The target was the RNA-binding protein KhpA: MKELVEYIAKSIVDHPEEVSVSEVEGKKAMVLELKVHPDDMGKVIGKQGRIAKSIRTVVSAAAIRENKRVMVEIVQ

The starting binder was a nanobody: QVQLVESGGGLVQAGGSLRLSCAASGATDGINVMTWFRQAPGKEREFVAAVFLLLGKTTYLPSVKGRFTISRDNAKNTVYLQMSSLKPEDTAVYYCGGDSYTDSSSEDSPFYWGQGTQVTVSS

The site was mostly helical. KhpA offered a hydrophobic patch (Ile8, Ile12, Ile51, Ile55, Val58), a basic stretch (Arg50, Lys53, Arg56) and a strand carrying Glu73. Numbering runs sequentially along each chain, without an antibody scheme. All structures were computed, and every verdict on binding was a prediction rather than a measurement. Each variant was compared with the reference, the best binder so far.

The first variant changed threonine 35 to asparagine in CDR1 and leucine 55 to aspartate in CDR2. The threonine had touched the target's Val58, and the leucine its Ile12 and Ile51. The model judged binding far less likely and could not place the binder reliably. Both mutations brought more polar groups to hydrophobic surface, a plausible cost.

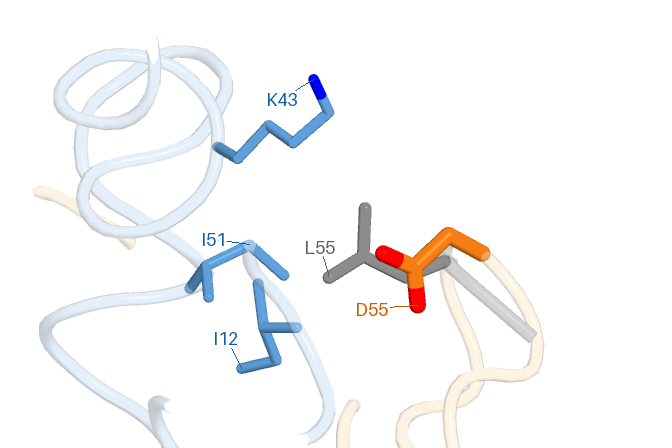
Leucine 55 to aspartate, overlaid on the earlier pose, with the old side chain gray, the new orange, and target Ile12, Lys43 and Ile51 blue. The close-ups each come from a single predicted structure, whose polar contacts are dashed; the text counts only contacts that most of the models share.

Next came leucine 54 to arginine in CDR2 and aspartate 108 to glutamate in CDR3. The leucine had grazed the target's Arg50, while the aspartate lay against its Arg56 and Thr57 and hydrogen-bonded to Ser60. This variant was more likely to bind, by the model, and became the reference. Glu108 kept the target's Arg56 and Ser60 as partners, and Arg54 met its Arg50 despite their like charges. New contacts from binder Phe52 to target Ile51 and binder Thr102 to target Lys53 may have helped.

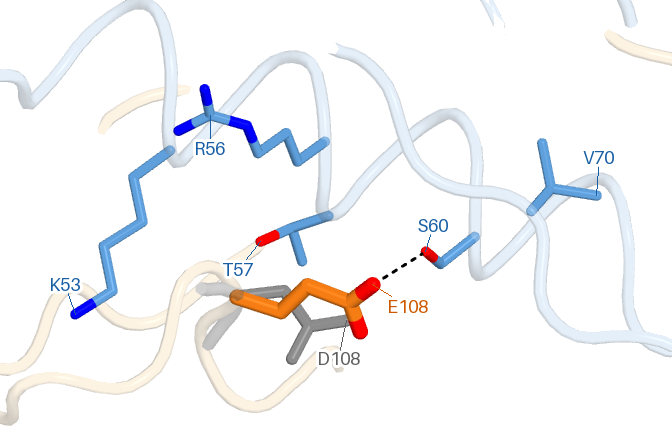
Aspartate 108 to glutamate, with target Arg56, Thr57 and Ser60.

Phenylalanine 52 to leucine in CDR2 was paired with tyrosine 101 to phenylalanine in CDR3. Phe52 had covered the target's Ile8, Ile12, Ile51 and Ile55, and Tyr101 its Arg50 and Lys53. The predicted likelihood of binding fell. Phe101 kept its partners, but Leu52 reached only target Ile12, suggesting that the smaller side chain underfilled the patch.

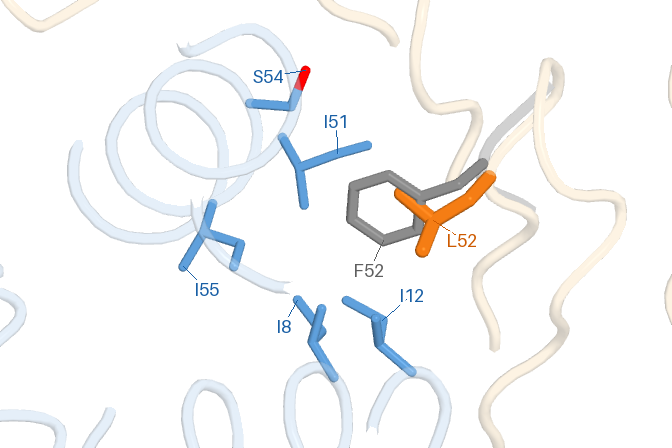
Phenylalanine 52 to leucine, with target Ile8, Ile12, Ile51 and Ile55.

In CDR1, valine 33 to methionine accompanied threonine 35 to phenylalanine. Both old residues had touched the target's Val58, and the valine also its Ser54. The model found binding about as likely as before, so the reference stayed. Met33 reached target Ile8 and Ser54, and Phe35 kept target Val58. Contacts lost in CDR2 perhaps offset any benefit of the added bulk.

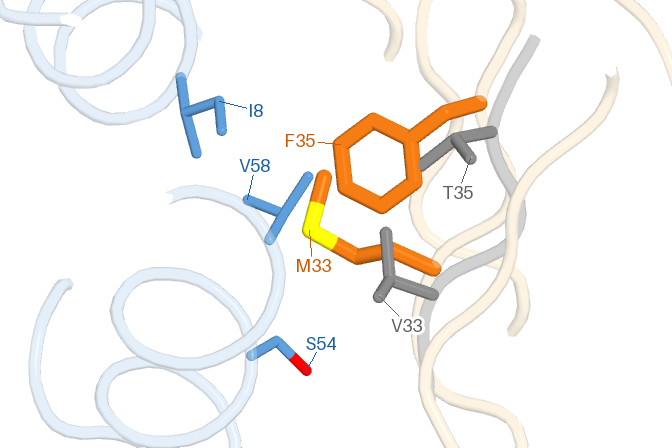
Valine 33 to methionine and threonine 35 to phenylalanine, with target Ile8, Ser54 and Val58.

Another variant combined phenylalanine 52 to methionine, over the target's isoleucines, with glutamate 107 to tyrosine, in CDR3 near the target's Glu73. It was far less likely to bind, by the model. No dependable arrangement emerged. A flexible methionine may have been a poor substitute for the broad ring, though the tyrosine could also have been responsible.

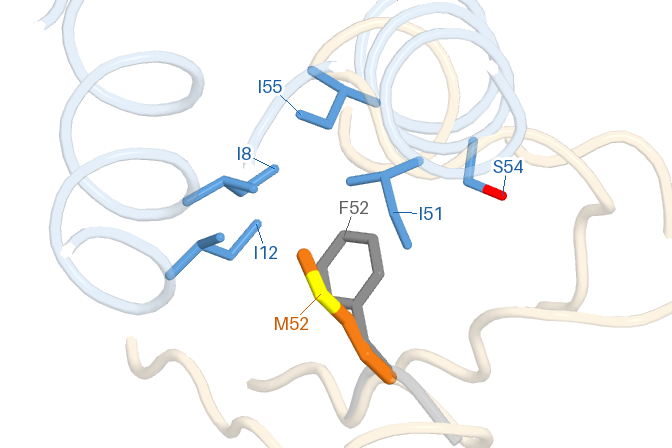
Phenylalanine 52 to methionine, overlaid on the earlier pose, with target Ile8, Ile12, Ile51 and Ile55.

Arginine 54 to tyrosine came with serine 109 to phenylalanine. The arginine had rested on target Arg50, and the serine's backbone, in CDR3, had bonded to target Thr57. Binding became less likely in the model. Tyr54 found no lasting partner. Phe109 kept the backbone bond and pressed against the target's Arg50, Lys53 and Ser54, while binder Tyr101 and Thr102 lost hold of that lysine. The new ring may have crowded them out.

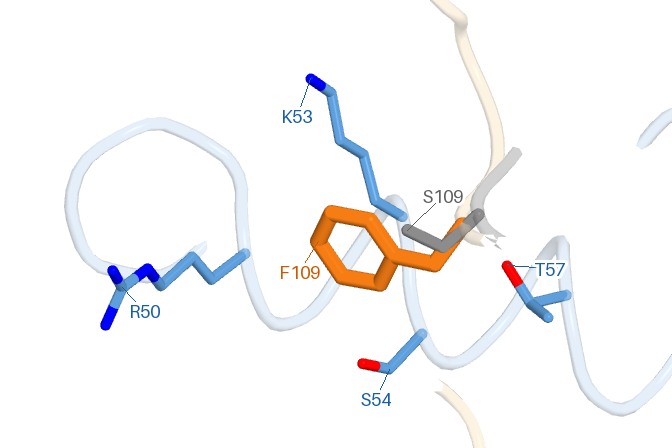
Serine 109 to phenylalanine, with target Arg50, Lys53, Ser54 and Thr57.

Within CDR3, threonine 102 to alanine was joined by phenylalanine 111 to tyrosine. The threonine had bonded to target Lys53 through both backbone and side chain, and the phenylalanine had lain on target Thr57 and Ala61. The predicted chance of binding dropped steeply, leaving the complex uncertain. One mutation removed a bonding hydroxyl and the other added a hydroxyl to a packed ring, and either could have been costly.

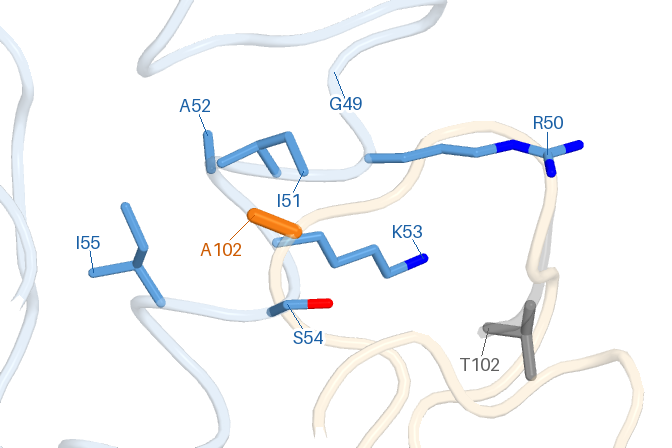
Threonine 102 to alanine, overlaid on the earlier pose, with target Arg50, Lys53 and Ser54.

Aspartate 103 to leucine and glutamate 107 to methionine replaced CDR3 acids, one brushing target Lys53 and the other near target Glu73. The model rated this variant far less likely to bind and gave no trustworthy placement. Removing a like-charge pairing was evidently not enough, perhaps because hydrophobic side chains suited these charged surroundings poorly.

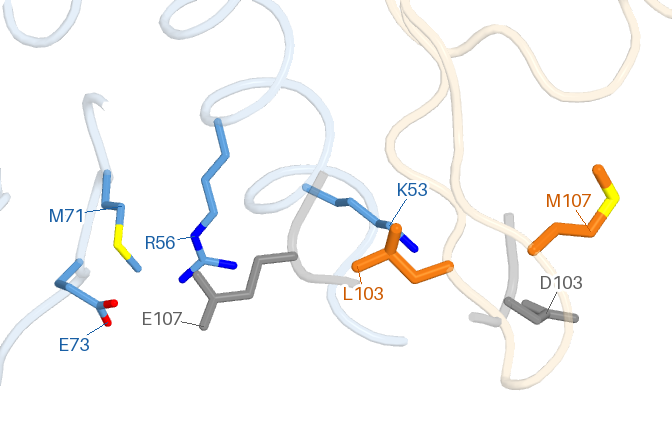
Aspartate 103 to leucine and glutamate 107 to methionine, overlaid on the earlier pose, with target Lys53, Arg56 and Glu73.

Threonine 102 to serine and glutamate 107 to arginine again altered the residues facing target Lys53 and Glu73. By the model, binding was more likely, and both mutations entered the reference. Ser102 kept only the backbone bond. Arg107 formed a salt bridge with the target's Glu73, bonded to the backbone of its Val72 and lay along its Arg56 despite the like charge. Turning repulsion from that glutamate into attraction probably helped, although the mutation was not tested alone.

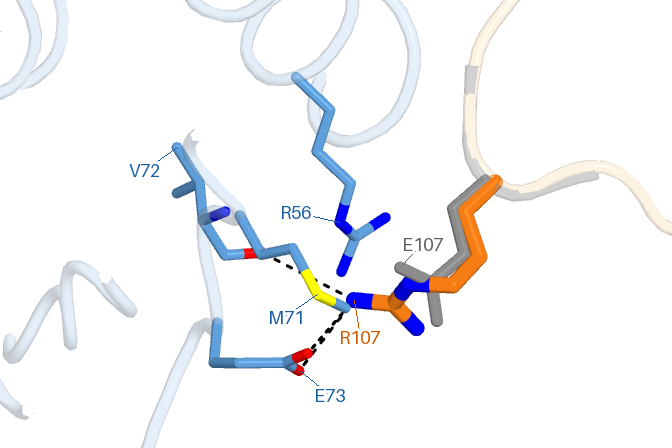
Glutamate 107 to arginine, with target Arg56, Val72 and Glu73.

The same positions then changed from serine 102 to leucine and arginine 107 to leucine, replacing the partners of target Lys53 and Glu73. Modelled binding became far less likely, with no reliable structure. Leucine could not supply the salt bridge at 107 and may have been too bulky at 102.

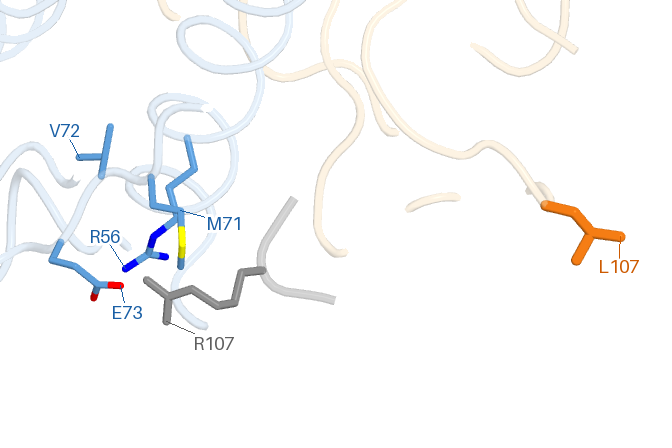
Arginine 107 to leucine, overlaid on the earlier pose, with target Arg56, Val72 and Glu73.

Tyrosine 101 to leucine was tried with phenylalanine 111 to arginine. The tyrosine had leaned on the target's Arg50 and Lys53, and the phenylalanine on its Thr57, Val58 and Ala61. This pair left the nanobody far less likely to bind, by the model, and its position unresolved. Losing both rings and placing a charge on largely nonpolar surface were plausible causes.

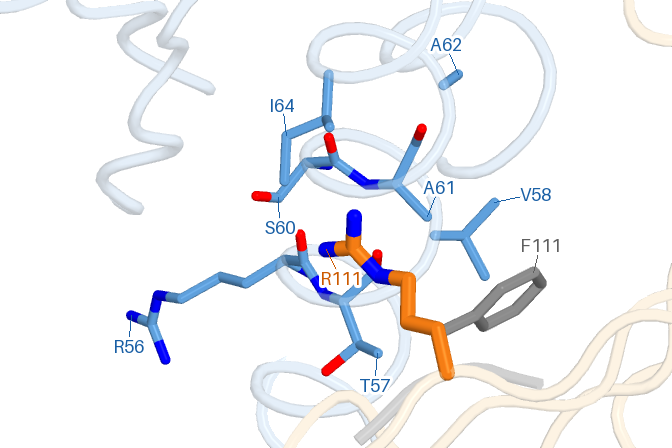
Phenylalanine 111 to arginine, overlaid on the earlier pose, with target Thr57, Val58 and Ala61.

Serine 106 to threonine accompanied glutamate 108 to aspartate in CDR3. The serine's backbone had bonded to target Lys53, and the glutamate had engaged target Arg56 and Ser60. The model considered binding less likely. Thr106 had no stable contact, Asp108 only skimmed the lysine, and binder Ser102 and Ser104 lost their backbone bonds to it. The loop seemed to have shifted. Aspartate had reached target Ser60 in the starting design, so its shorter length was not a full explanation.

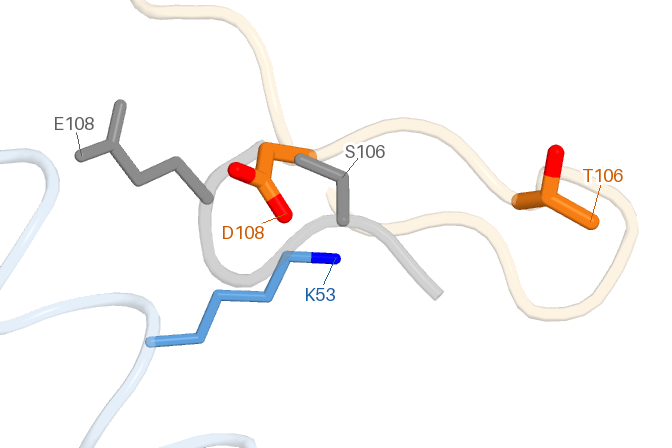
Glutamate 108 to aspartate and serine 106 to threonine, with target Lys53 and the old binder overlaid on the new pose.

Lysine 57 to arginine in CDR2 came with serine 104 to aspartate in CDR3. The lysine had made glancing contact with target Ser11 and Ile12, and the serine's backbone had bonded to target Lys53. Binding was predicted to be far less likely, and no credible complex resulted. The contacts did not explain this, since an acid near a lysine might have seemed favorable.

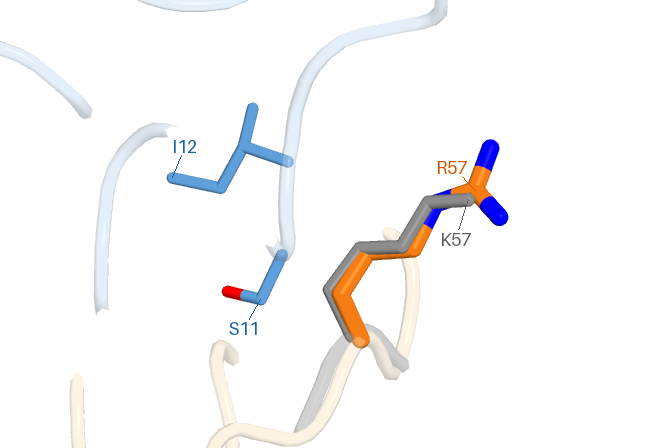
Lysine 57 to arginine, overlaid on the earlier pose, with target Ser11 and Ile12.

Valine 33 to glutamine and glutamate 108 to serine changed residues that had touched target Val58, and target Arg56 and Ser60, respectively. The computed likelihood of binding fell sharply. The nanobody sat differently, with Gln33 bonding to the backbone of target Gly49 and Ser108 lacking a consistent partner. Losing holds in separate loops may have released the earlier arrangement.

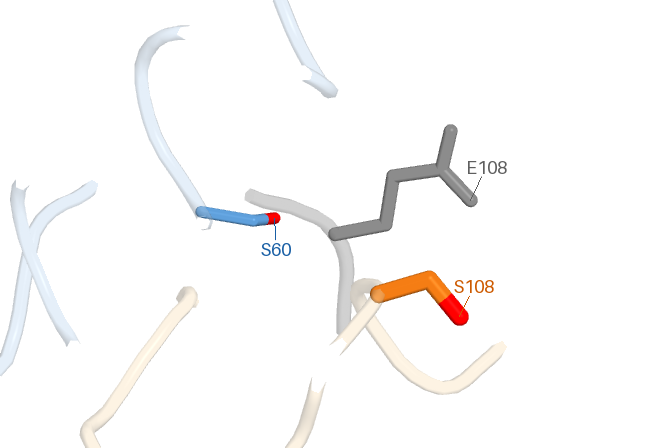
Glutamate 108 to serine, with target Ser60 and the old binder overlaid on the new pose.

In CDR2, phenylalanine 52 to isoleucine was combined with threonine 59 to methionine. The ring had covered the target's Ile8, Ile12 and Ile51, while the threonine touched its Tyr7 and Ile8 and hydrogen-bonded to Ser11. The variant was far less likely to bind, by the model. Ile52 reached only target Ile12, and Met59 kept the packing without the hydrogen bond. Both losses probably mattered.

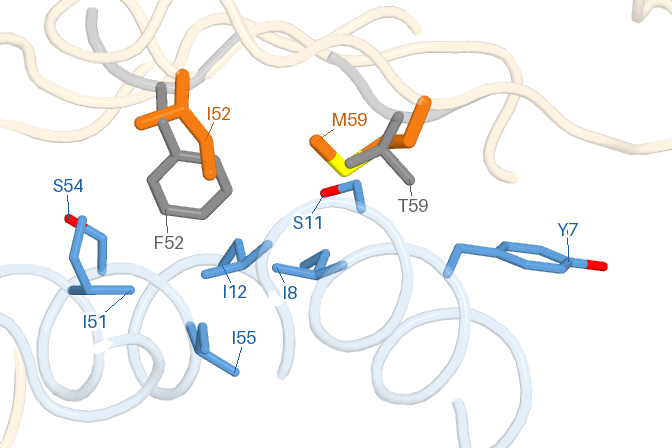
Phenylalanine 52 to isoleucine and threonine 59 to methionine, with target Tyr7, Ile8, Ser11, Ile12 and Ile51.

Asparagine 32 to aspartate in CDR1 was paired with serine 104 to threonine. The asparagine had bonded to target Ser54, and the serine's backbone to target Lys53. The model found this variant more likely to bind, making it the reference. Asp32 formed a salt bridge with target Arg50, and Thr104 preserved the backbone bond. The charge pair plausibly outweighed losses elsewhere, including binder Phe52's contacts with target Ile12 and Ile51, though the threonine may have contributed.

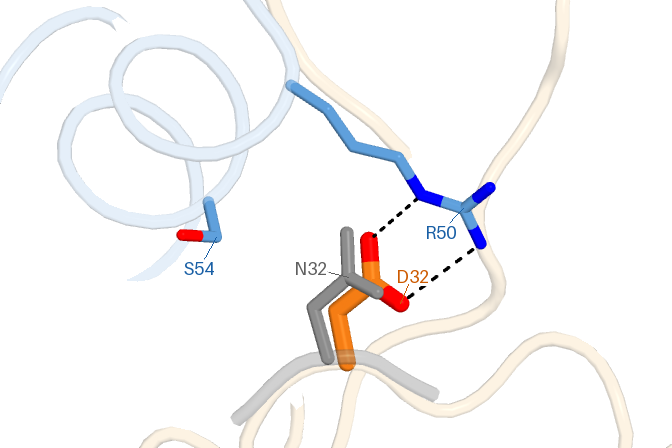
Asparagine 32 to aspartate, with target Arg50 and Ser54.

That variant was the best overall and, by the model, far more likely to bind than the start. Its confidently predicted interface included the new Asp32, Arg54, Ser102, Thr104, Arg107 and Glu108.

Its sequence was: QVQLVESGGGLVQAGGSLRLSCAASGATDGIDVMTWFRQAPGKEREFVAAVFLRLGKTTYLPSVKGRFTISRDNAKNTVYLQMSSLKPEDTAVYYCGGDSYSDTSSRESPFYWGQGTQVTVSS

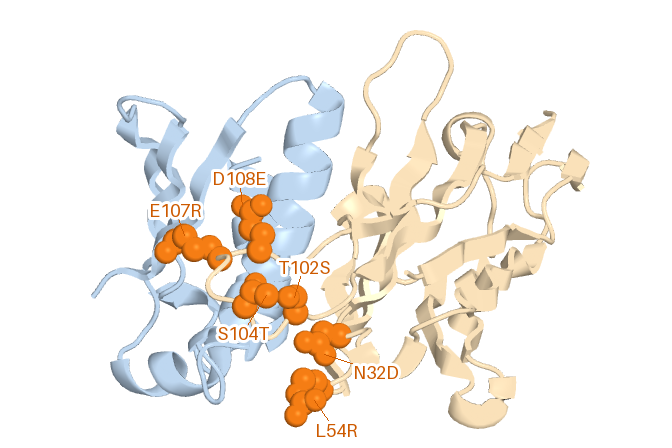
The whole final complex, with the target pale blue, the binder pale orange and side chains that differ from the start as orange spheres.

The predictions favored a binder that covered KhpA's nonpolar surface and complemented the charges around it, although paired mutations left individual contributions uncertain. On the binder, that meant aromatic rings at 52, 101 and 111, hydrophobic side chains at 33 and 55, and a threonine at 59 bonding to target Ser11. It also meant an acid at 32 for target Arg50, an arginine at 107 for target Glu73, and an acid at 108, preferably glutamate, for target Arg56 and Ser60. Serine or threonine at 102 and 104, with serine at 106, suited the CDR3 backbone around target Lys53. The model disfavored variants that replaced binder Phe52, put charge against hydrophobic surface, or brought bulky hydrophobic residues into the polar stretch of CDR3.